# Side-chain swaps in an antibody Fv against a DUF4287 protein

The target was a DUF4287 domain-containing protein from Bacteroidota.

Target sequence: MDKALKTMIDNMPKNTGKSLAEWKKLLEEKSFAKHSEGVKYLKTEHNVTHGFANTIVTLSKDQDNSSEDLIENQYNGK

Starting Fv, numbered sequentially along each chain: VH: EVKLHQSGAELVNPGASVKISCKAPGYIFTDYFLEWVKQRPGHGLEWIGEIDGDDGDTNYNEKFKDKATFTADTSSNTAYMQLSSLTSDDSAVYYCAKSLFDYWGQGTTVTVSS VL: DIELTQSPSSMYASLGERVTITCKASQDIHLLLNWFQQKPGKSPKTLIYHASMLHDGVPSRFSGSGSGQDYSLIISSLEFEDMGIYYCLQDLDEPITFGGGTKLELK

This is the structural model for those sequences.
Amino acid sequence: MDKALKTMIDNMPKNTGKSLAEWKKLLEEKSFAKHSEGVKYLKTEHNVTHGFANTIVTLSKDQDNSSEDLIENQYNGK
Amino acid sequence: EVKLHQSGAELVNPGASVKISCKAPGYIFTDYFLEWVKQRPGHGLEWIGEIDGDDGDTNYNEKFKDKATFTADTSSNTAYMQLSSLTSDDSAVYYCAKSLFDYWGQGTTVTVSS
Amino acid sequence: DIELTQSPSSMYASLGERVTITCKASQDIHLLLNWFQQKPGKSPKTLIYHASMLHDGVPSRFSGSGSGQDYSLIISSLEFEDMGIYYCLQDLDEPITFGGGTKLELK
Repeated sequence: MDKALKTMIDNMPKNTGKSLAEWKKLLEEKSFAKHSEGVKYLKTEHNVTHGFANTIVTLSKDQDNSSEDLIENQYNGK
Repeated sequence: EVKLHQSGAELVNPGASVKISCKAPGYIFTDYFLEWVKQRPGHGLEWIGEIDGDDGDTNYNEKFKDKATFTADTSSNTAYMQLSSLTSDDSAVYYCAKSLFDYWGQGTTVTVSS
Repeated sequence: DIELTQSPSSMYASLGERVTITCKASQDIHLLLNWFQQKPGKSPKTLIYHASMLHDGVPSRFSGSGSGQDYSLIISSLEFEDMGIYYCLQDLDEPITFGGGTKLELK
């Protein structure tokens, strides 16, 4: 995993109020069909900043892909 | 490949309105916000705001909320930005971009005549 | 609003030279810093996202580093095709803001 991405994930409790694992569980319970719905939810209901909301929703995709691969796919339009 | 296609250049009179289009791939249009950006020499790049192409939800930079209006047409995967009450300060290149700014449209030049 | 200050605003460099462009944020932006290149008459092209990750198809001579408020774009060995204007942007918080740009010209 990229060092910068690992640092961002490790600091999620401090910067967002929940760990990535906790966010993943919450988003799974909500079952948003679309990236933008998840982002809007985190921003409006949990006061997560724009960039962390995008990152959390991207990393919450339940795939065999690594966190780095998920972010890469997001930033390359995949 | 990701392509965002914008409408052509506009030459318009002061006080008029102009509407710029941005066509995106369906999954981008429905799953991501589409961003609008103004580029003008001496003022750099400025974020105007964003629209969710699927439900029409918008988020504006406060600086532009009385200038720009976003709409979207889900049947054509096309977002629109209308600029109203045009002045010379509105002469710029306007871009649409995918949320996260990883892909940009080709730009639309708006020239407001003096 | 989060301000991004780029340095230098313009520079001249020779082919093969190592080039460093900096971007300073007015607050910690938690590595949510992108770099893009714009050539005359062209739309922006993303180079780096999340401070250090290369976008698809970007040559490995480009790299990004930094944390907190201080970020850098590095071109290890300048090529002719690298001439243009370089911008940083932050996507931590809205309104999304951009650096003022760095114009890179051949010496």

All structures and outcomes here were predicted by a model, not measured.

## CDR-L1 and the heavy-chain loops

The first mutant carried VL Leu31Gln, in CDR-L1, where leucine rested against target Ala4. Compared with the reference (the best design so far, here the starting Fv), the modelled interface was no better or worse. Glutamine also lay against Ala4, suggesting that this contact tolerated a polar side chain.

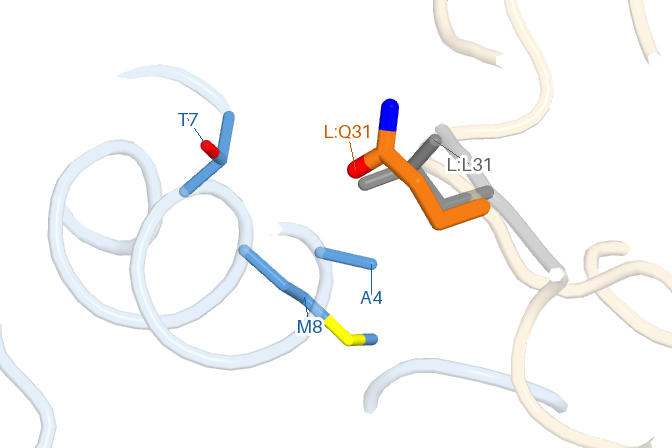
VL Leu31Gln near target Ala4, Thr7 and Met8, with the old side chain gray, the new one orange and target residues blue. In every panel, a dashed line is a polar contact in that particular model; the description keeps to bonds found in a majority of the models.

VH Asp52Glu lengthened a CDR-H2 acid that hydrogen-bonded to target Ser36. By the model, binding was about as likely as before. Glutamate kept the bond and also packed against Ser36, so the site apparently accommodated either acid.

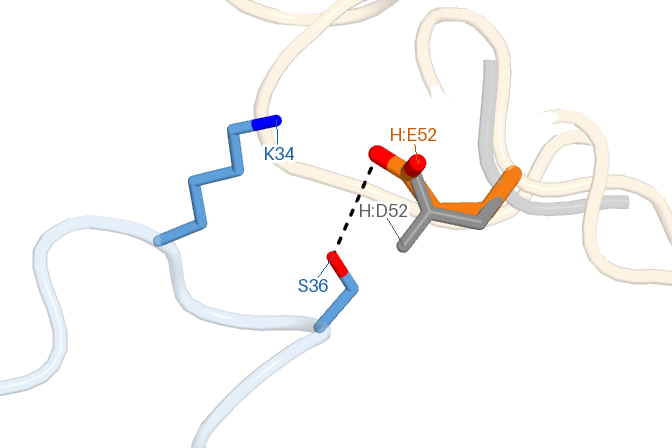
VH Asp52Glu with target Lys34 and Ser36.

In CDR-H1, VH Tyr32Lys replaced a ring that lay against target His35 and Gln74 and hydrogen-bonded to the latter. The modelled interface held level. Lysine preserved the Gln74 bond but gave up the packing and brought its positive charge near target Lys61. A new hydrogen bond from VH Asp31 to the target His35 backbone may have helped compensate.

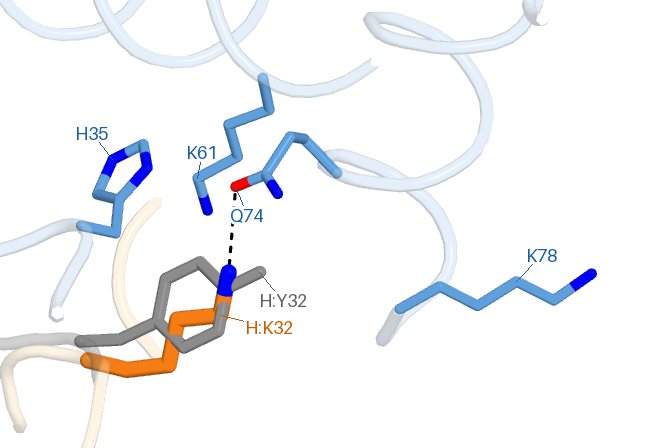
VH Tyr32Lys with target His35, Lys61, Gln74 and Lys78.

The next mutant combined VH Thr30Lys in CDR-H1 with VH Asp55Tyr in CDR-H2. The threonine only grazed target Lys34 and Ser36, and the aspartate grazed target Lys40. Predicted binding was essentially unchanged. The new lysine stayed peripheral, while tyrosine packed against target Glu37 and hydrogen-bonded to it. Losses elsewhere, including the bond from VH Tyr32 to target Gln74, may have offset that gain.

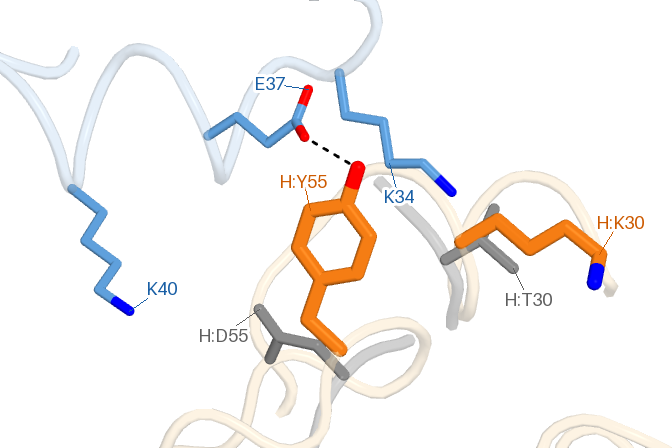
VH Asp55Tyr and Thr30Lys with target Lys34, Glu37 and Lys40.

## The light-chain loops and their VH neighbours

VH Asp55Glu changed the same lightly engaged aspartate, this time alongside VL Glu94Arg in CDR-L3. That glutamate formed a salt bridge with target Lys43, and both packed against and hydrogen-bonded to target His50. This mutant was less likely to bind, by the model.

Arginine retained the His50 contacts but now faced Lys43 with a like charge. VH Glu55 gained a salt bridge to target Lys34 while approaching the acidic target Glu37. Turning attraction into repulsion at Lys43 was a plausible cause, although neither swap was tested alone.

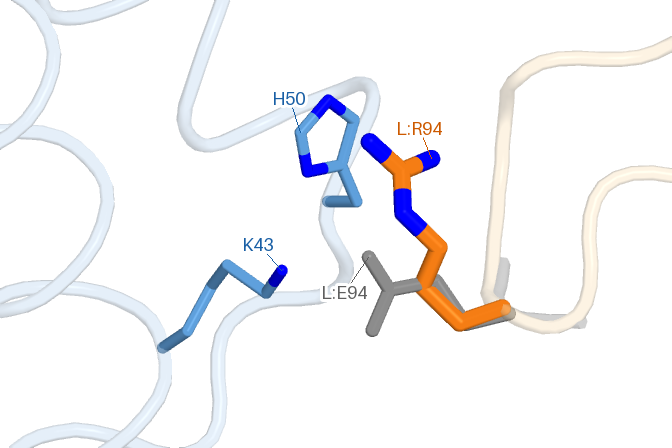
VL Glu94Arg with target Lys43 and His50.

Two histidines were then exchanged through VL His30Lys and VL His55Leu. The first, in CDR-L1, leaned on target Phe52. The second, in CDR-L2, hydrogen-bonded to the target Tyr75 backbone and to target Asn76, against which it also packed. The modelled interface improved, and this mutant became the reference.

Lysine reached target Asn15 while keeping Phe52, and neighbouring VL Leu31 picked up target Met8. Leucine at VL 55 only brushed Tyr75 and Asn76, and hydrogen bonds disappeared elsewhere too, including that from VL Asp91 to Tyr75. Broader CDR-L1 packing may have helped, but the contacts did not establish which swap mattered.

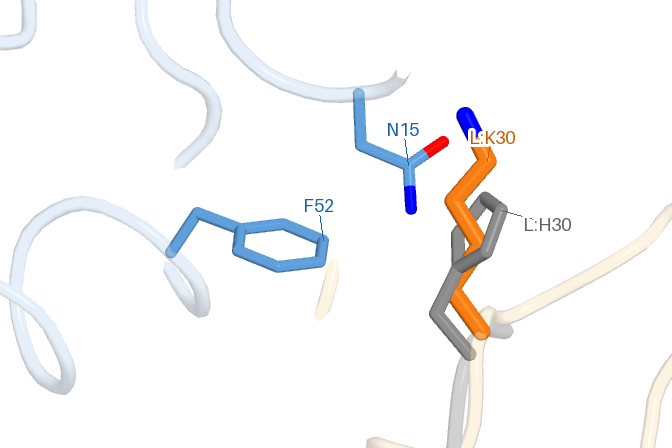
VL His30Lys with target Asn15 and Phe52.

VH Tyr103Val was paired with VL Leu92Ile. The CDR-H3 tyrosine lay against target Asn76 and Gly77 and bonded to the Asn76 backbone. The CDR-L3 leucine touched target Phe52, and its backbone hydrogen-bonded to target Thr49, His50 and Gly51. Against the new reference, the model found no real difference. Isoleucine preserved all of leucine's contacts, as might be expected when the bonds come from the main chain. Valine hardly reached Gly77, suggesting that the tyrosine's contacts were dispensable.

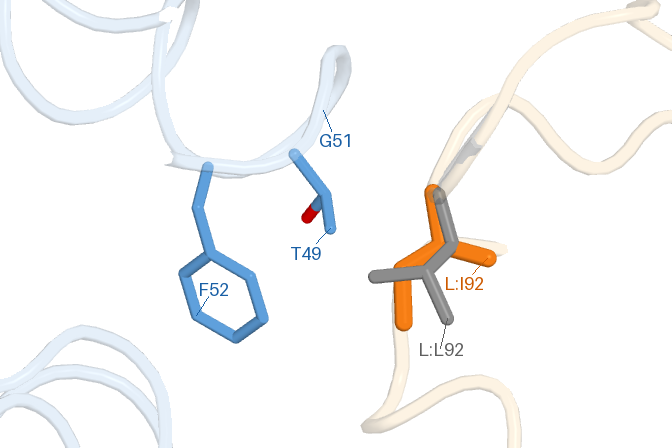
VL Leu92Ile with target Thr49, Gly51 and Phe52.

## Around target Gly51 and Tyr75

Another mutant joined VH Leu100Ile in CDR-H3 to VL Asn34Thr in CDR-L1. The leucine nestled against target Asn54, Gln74 and Tyr75, whereas the asparagine just skimmed Tyr75. The predicted chance of binding stayed about the same. Isoleucine, which branches closer to the backbone, kept only Asn54, and threonine made no lasting target contact. A new hydrogen bond from VL His50 to target Thr55 perhaps balanced the lost packing.

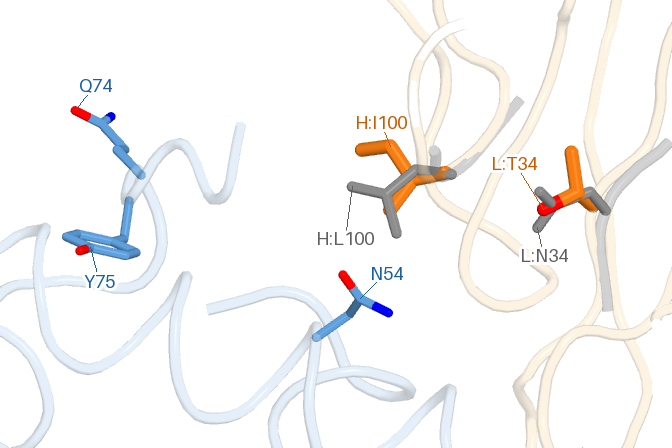
VH Leu100Ile and VL Asn34Thr with target Asn54, Gln74 and Tyr75.

VL Asp91Gly removed the side chain from a CDR-L3 residue whose backbone bonded to that of target Gly51. The modelled interface deteriorated. The backbone bond survived, but VH Tyr32 lost its hold on target Gln74, and other contacts shifted. Those changes did not fully explain the result, since the Tyr32 hydrogen bond had vanished before without penalty. Glycine may have made the loop too flexible or left a gap near target Tyr75.

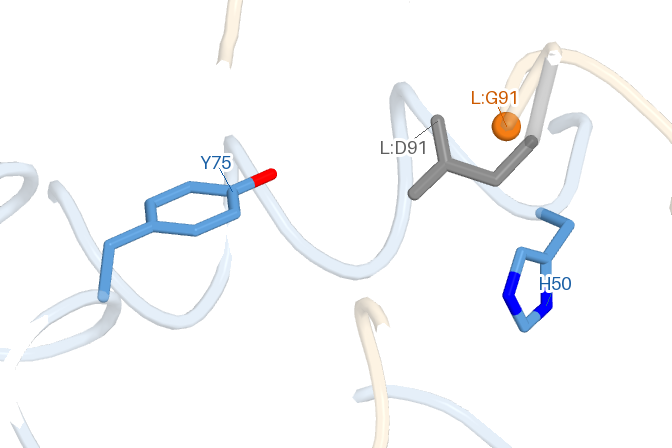
VL Asp91Gly with target His50 and Tyr75.

Next came VH Leu100Phe with VL Leu32Phe. The VH leucine still sat against target Asn54, Gln74 and Tyr75, and the VL leucine, in CDR-L1, against target Met8, Gly51 and Phe52. By the model, this mutant was more likely to bind, and it replaced the reference.

Each phenylalanine kept its predecessor's partners. VL Leu55 now packed against Tyr75, and VH Asp102 regained a bond to the target Gly77 backbone, although bonds to target Asn76 were lost. The larger, flat rings probably filled the space beside the target's aromatic residues more closely, but their separate contributions remained unknown.

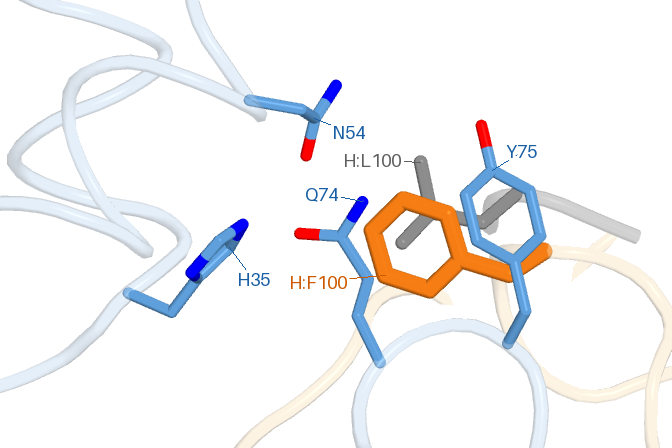
VH Leu100Phe with target His35, Asn54, Gln74 and Tyr75.

## CDR-L3, the flanking loops and target Lys40

VH Asp57Asn and VL Asp93Ser together removed two negative charges. The first aspartate, in CDR-H2, formed a salt bridge with target Lys40, and the second, in CDR-L3, rested on target Thr49. The modelled interface neither improved nor deteriorated. Asparagine made only glancing contact with Lys40, as did serine with Thr49 and target His50. Nearby VH Asp52 and Asp55 also paired with Lys40 in this reference, which may have made the lost bridge redundant.

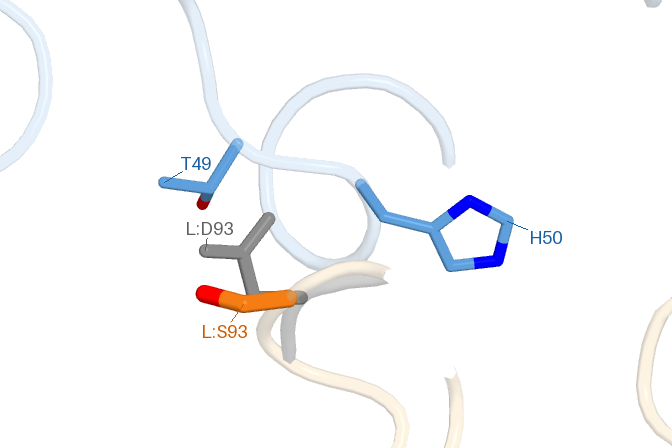
VL Asp93Ser with target Thr49 and His50.

VL Lys30His restored the original residue in place of the lysine touching target Asn15 and Phe52. It came with VL Met53Ser in CDR-L2, where methionine lay against target Asp2. Binding appeared just as likely in the model. Histidine kept only Phe52, while serine hydrogen-bonded to Asp2. Either that bond made up for losing Asn15, or the lysine had contributed little to the earlier improvement.

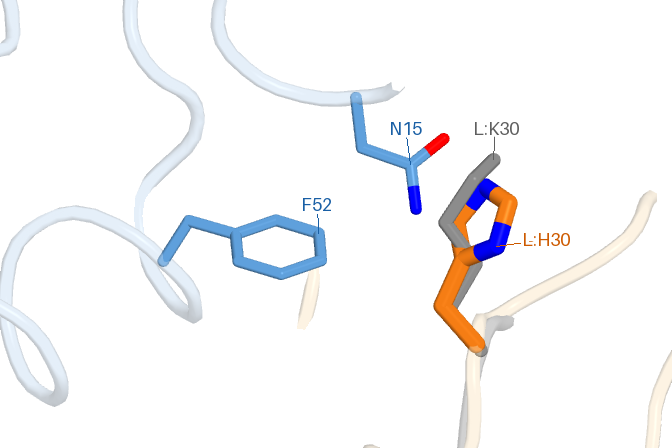
VL Lys30His with target Asn15 and Phe52.

VL Asp93Asn, made alone, revisited the aspartate beside target Thr49. The prediction remained level with the reference. Asparagine kept the packing, though VL Leu92 lost its backbone bond to Thr49. Together with the serine variant, this suggested that the position needed no charge.

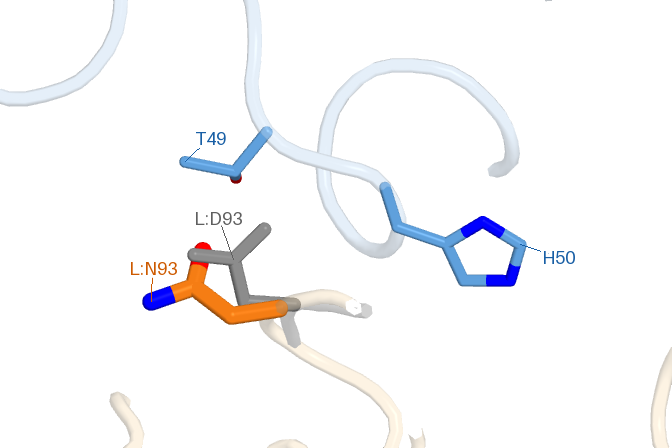
VL Asp93Asn with target Thr49 and His50.

VH Phe33Tyr added a hydroxyl to a CDR-H1 ring lying against target Ser36 and Lys40. There was no appreciable change in the modelled interface. Tyrosine retained only Ser36, and VH Asp52 and Asp55 lost their salt bridges to Lys40. Such bridges again seemed expendable, perhaps because VH Asp57 still supplied one.

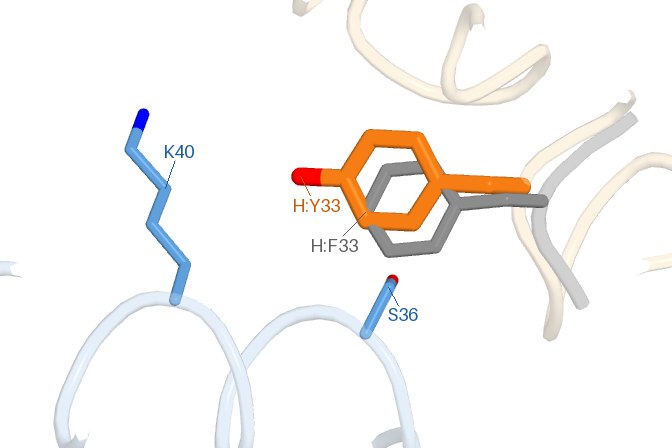
VH Phe33Tyr with target Ser36 and Lys40.

VH Leu34Met changed an adjacent CDR-H1 residue that had no steady contact with the target. The modelled interface improved, making this mutant the reference. Methionine made no steady contact either. Farther away, VL Asp56 regained its packing and backbone bond with target Asn76, while VH Asp102 and VL Leu55 lost their packing against target Tyr75. These shifts offered no clear explanation. This position usually points into the VH core, so methionine may have adjusted the seating of the loops.

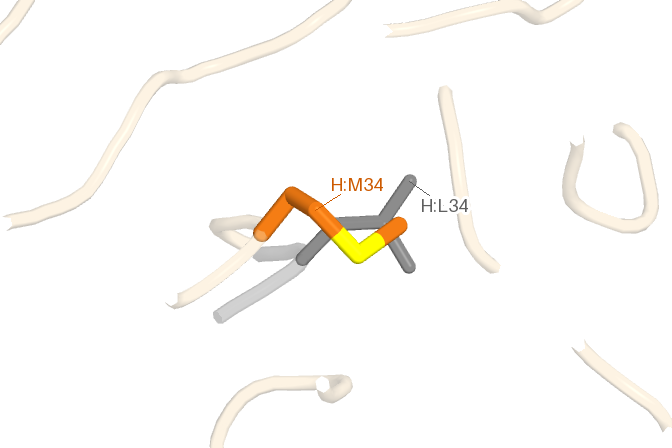
VH Leu34Met, with no target residue close enough to be drawn.

## The whole interface

That last mutant was the best overall. It carried VH Leu34Met and Leu100Phe with VL His30Lys, Leu32Phe and His55Leu. By the model, it was far more likely to bind than the starting Fv, and its interface was predicted with confidence.

Final Fv: VH: EVKLHQSGAELVNPGASVKISCKAPGYIFTDYFMEWVKQRPGHGLEWIGEIDGDDGDTNYNEKFKDKATFTADTSSNTAYMQLSSLTSDDSAVYYCAKSFFDYWGQGTTVTVSS VL: DIELTQSPSSMYASLGERVTITCKASQDIKLFLNWFQQKPGKSPKTLIYHASMLLDGVPSRFSGSGSGQDYSLIISSLEFEDMGIYYCLQDLDEPITFGGGTKLELK

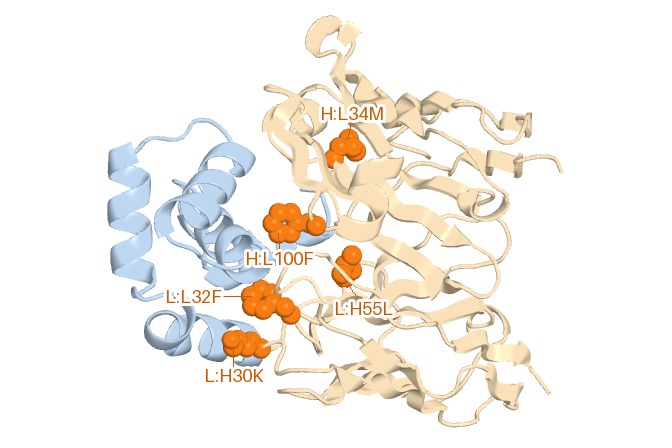
The final complex, with the target pale blue, the binder pale orange and side chains that differ from the start shown as orange spheres.

The predictions favored aromatic packing at two sites, tested as a pair: VH Phe100 against target His35, Asn54, Gln74 and Tyr75, and VL Phe32 against target Met8, Gly51 and Phe52. They also favored methionine at VH 34, behind the contact surface, and the combination of VL Lys30 and Leu55, although the lysine appeared replaceable.

In the favored design, the backbone of VL 91 and 92 bonded to target residues 49 to 51, and VL Glu94 paired with target Lys43. Acids in CDR-H2 complemented target Lys34 and Lys40, though individual bridges to Lys40 could be spared. VL 31 and 93 accepted neutral polar side chains with little predicted effect. The changes to avoid, by the model, were glycine at VL 91 and, less certainly because it came with a second swap, a positive charge at VL 94 facing target Lys43.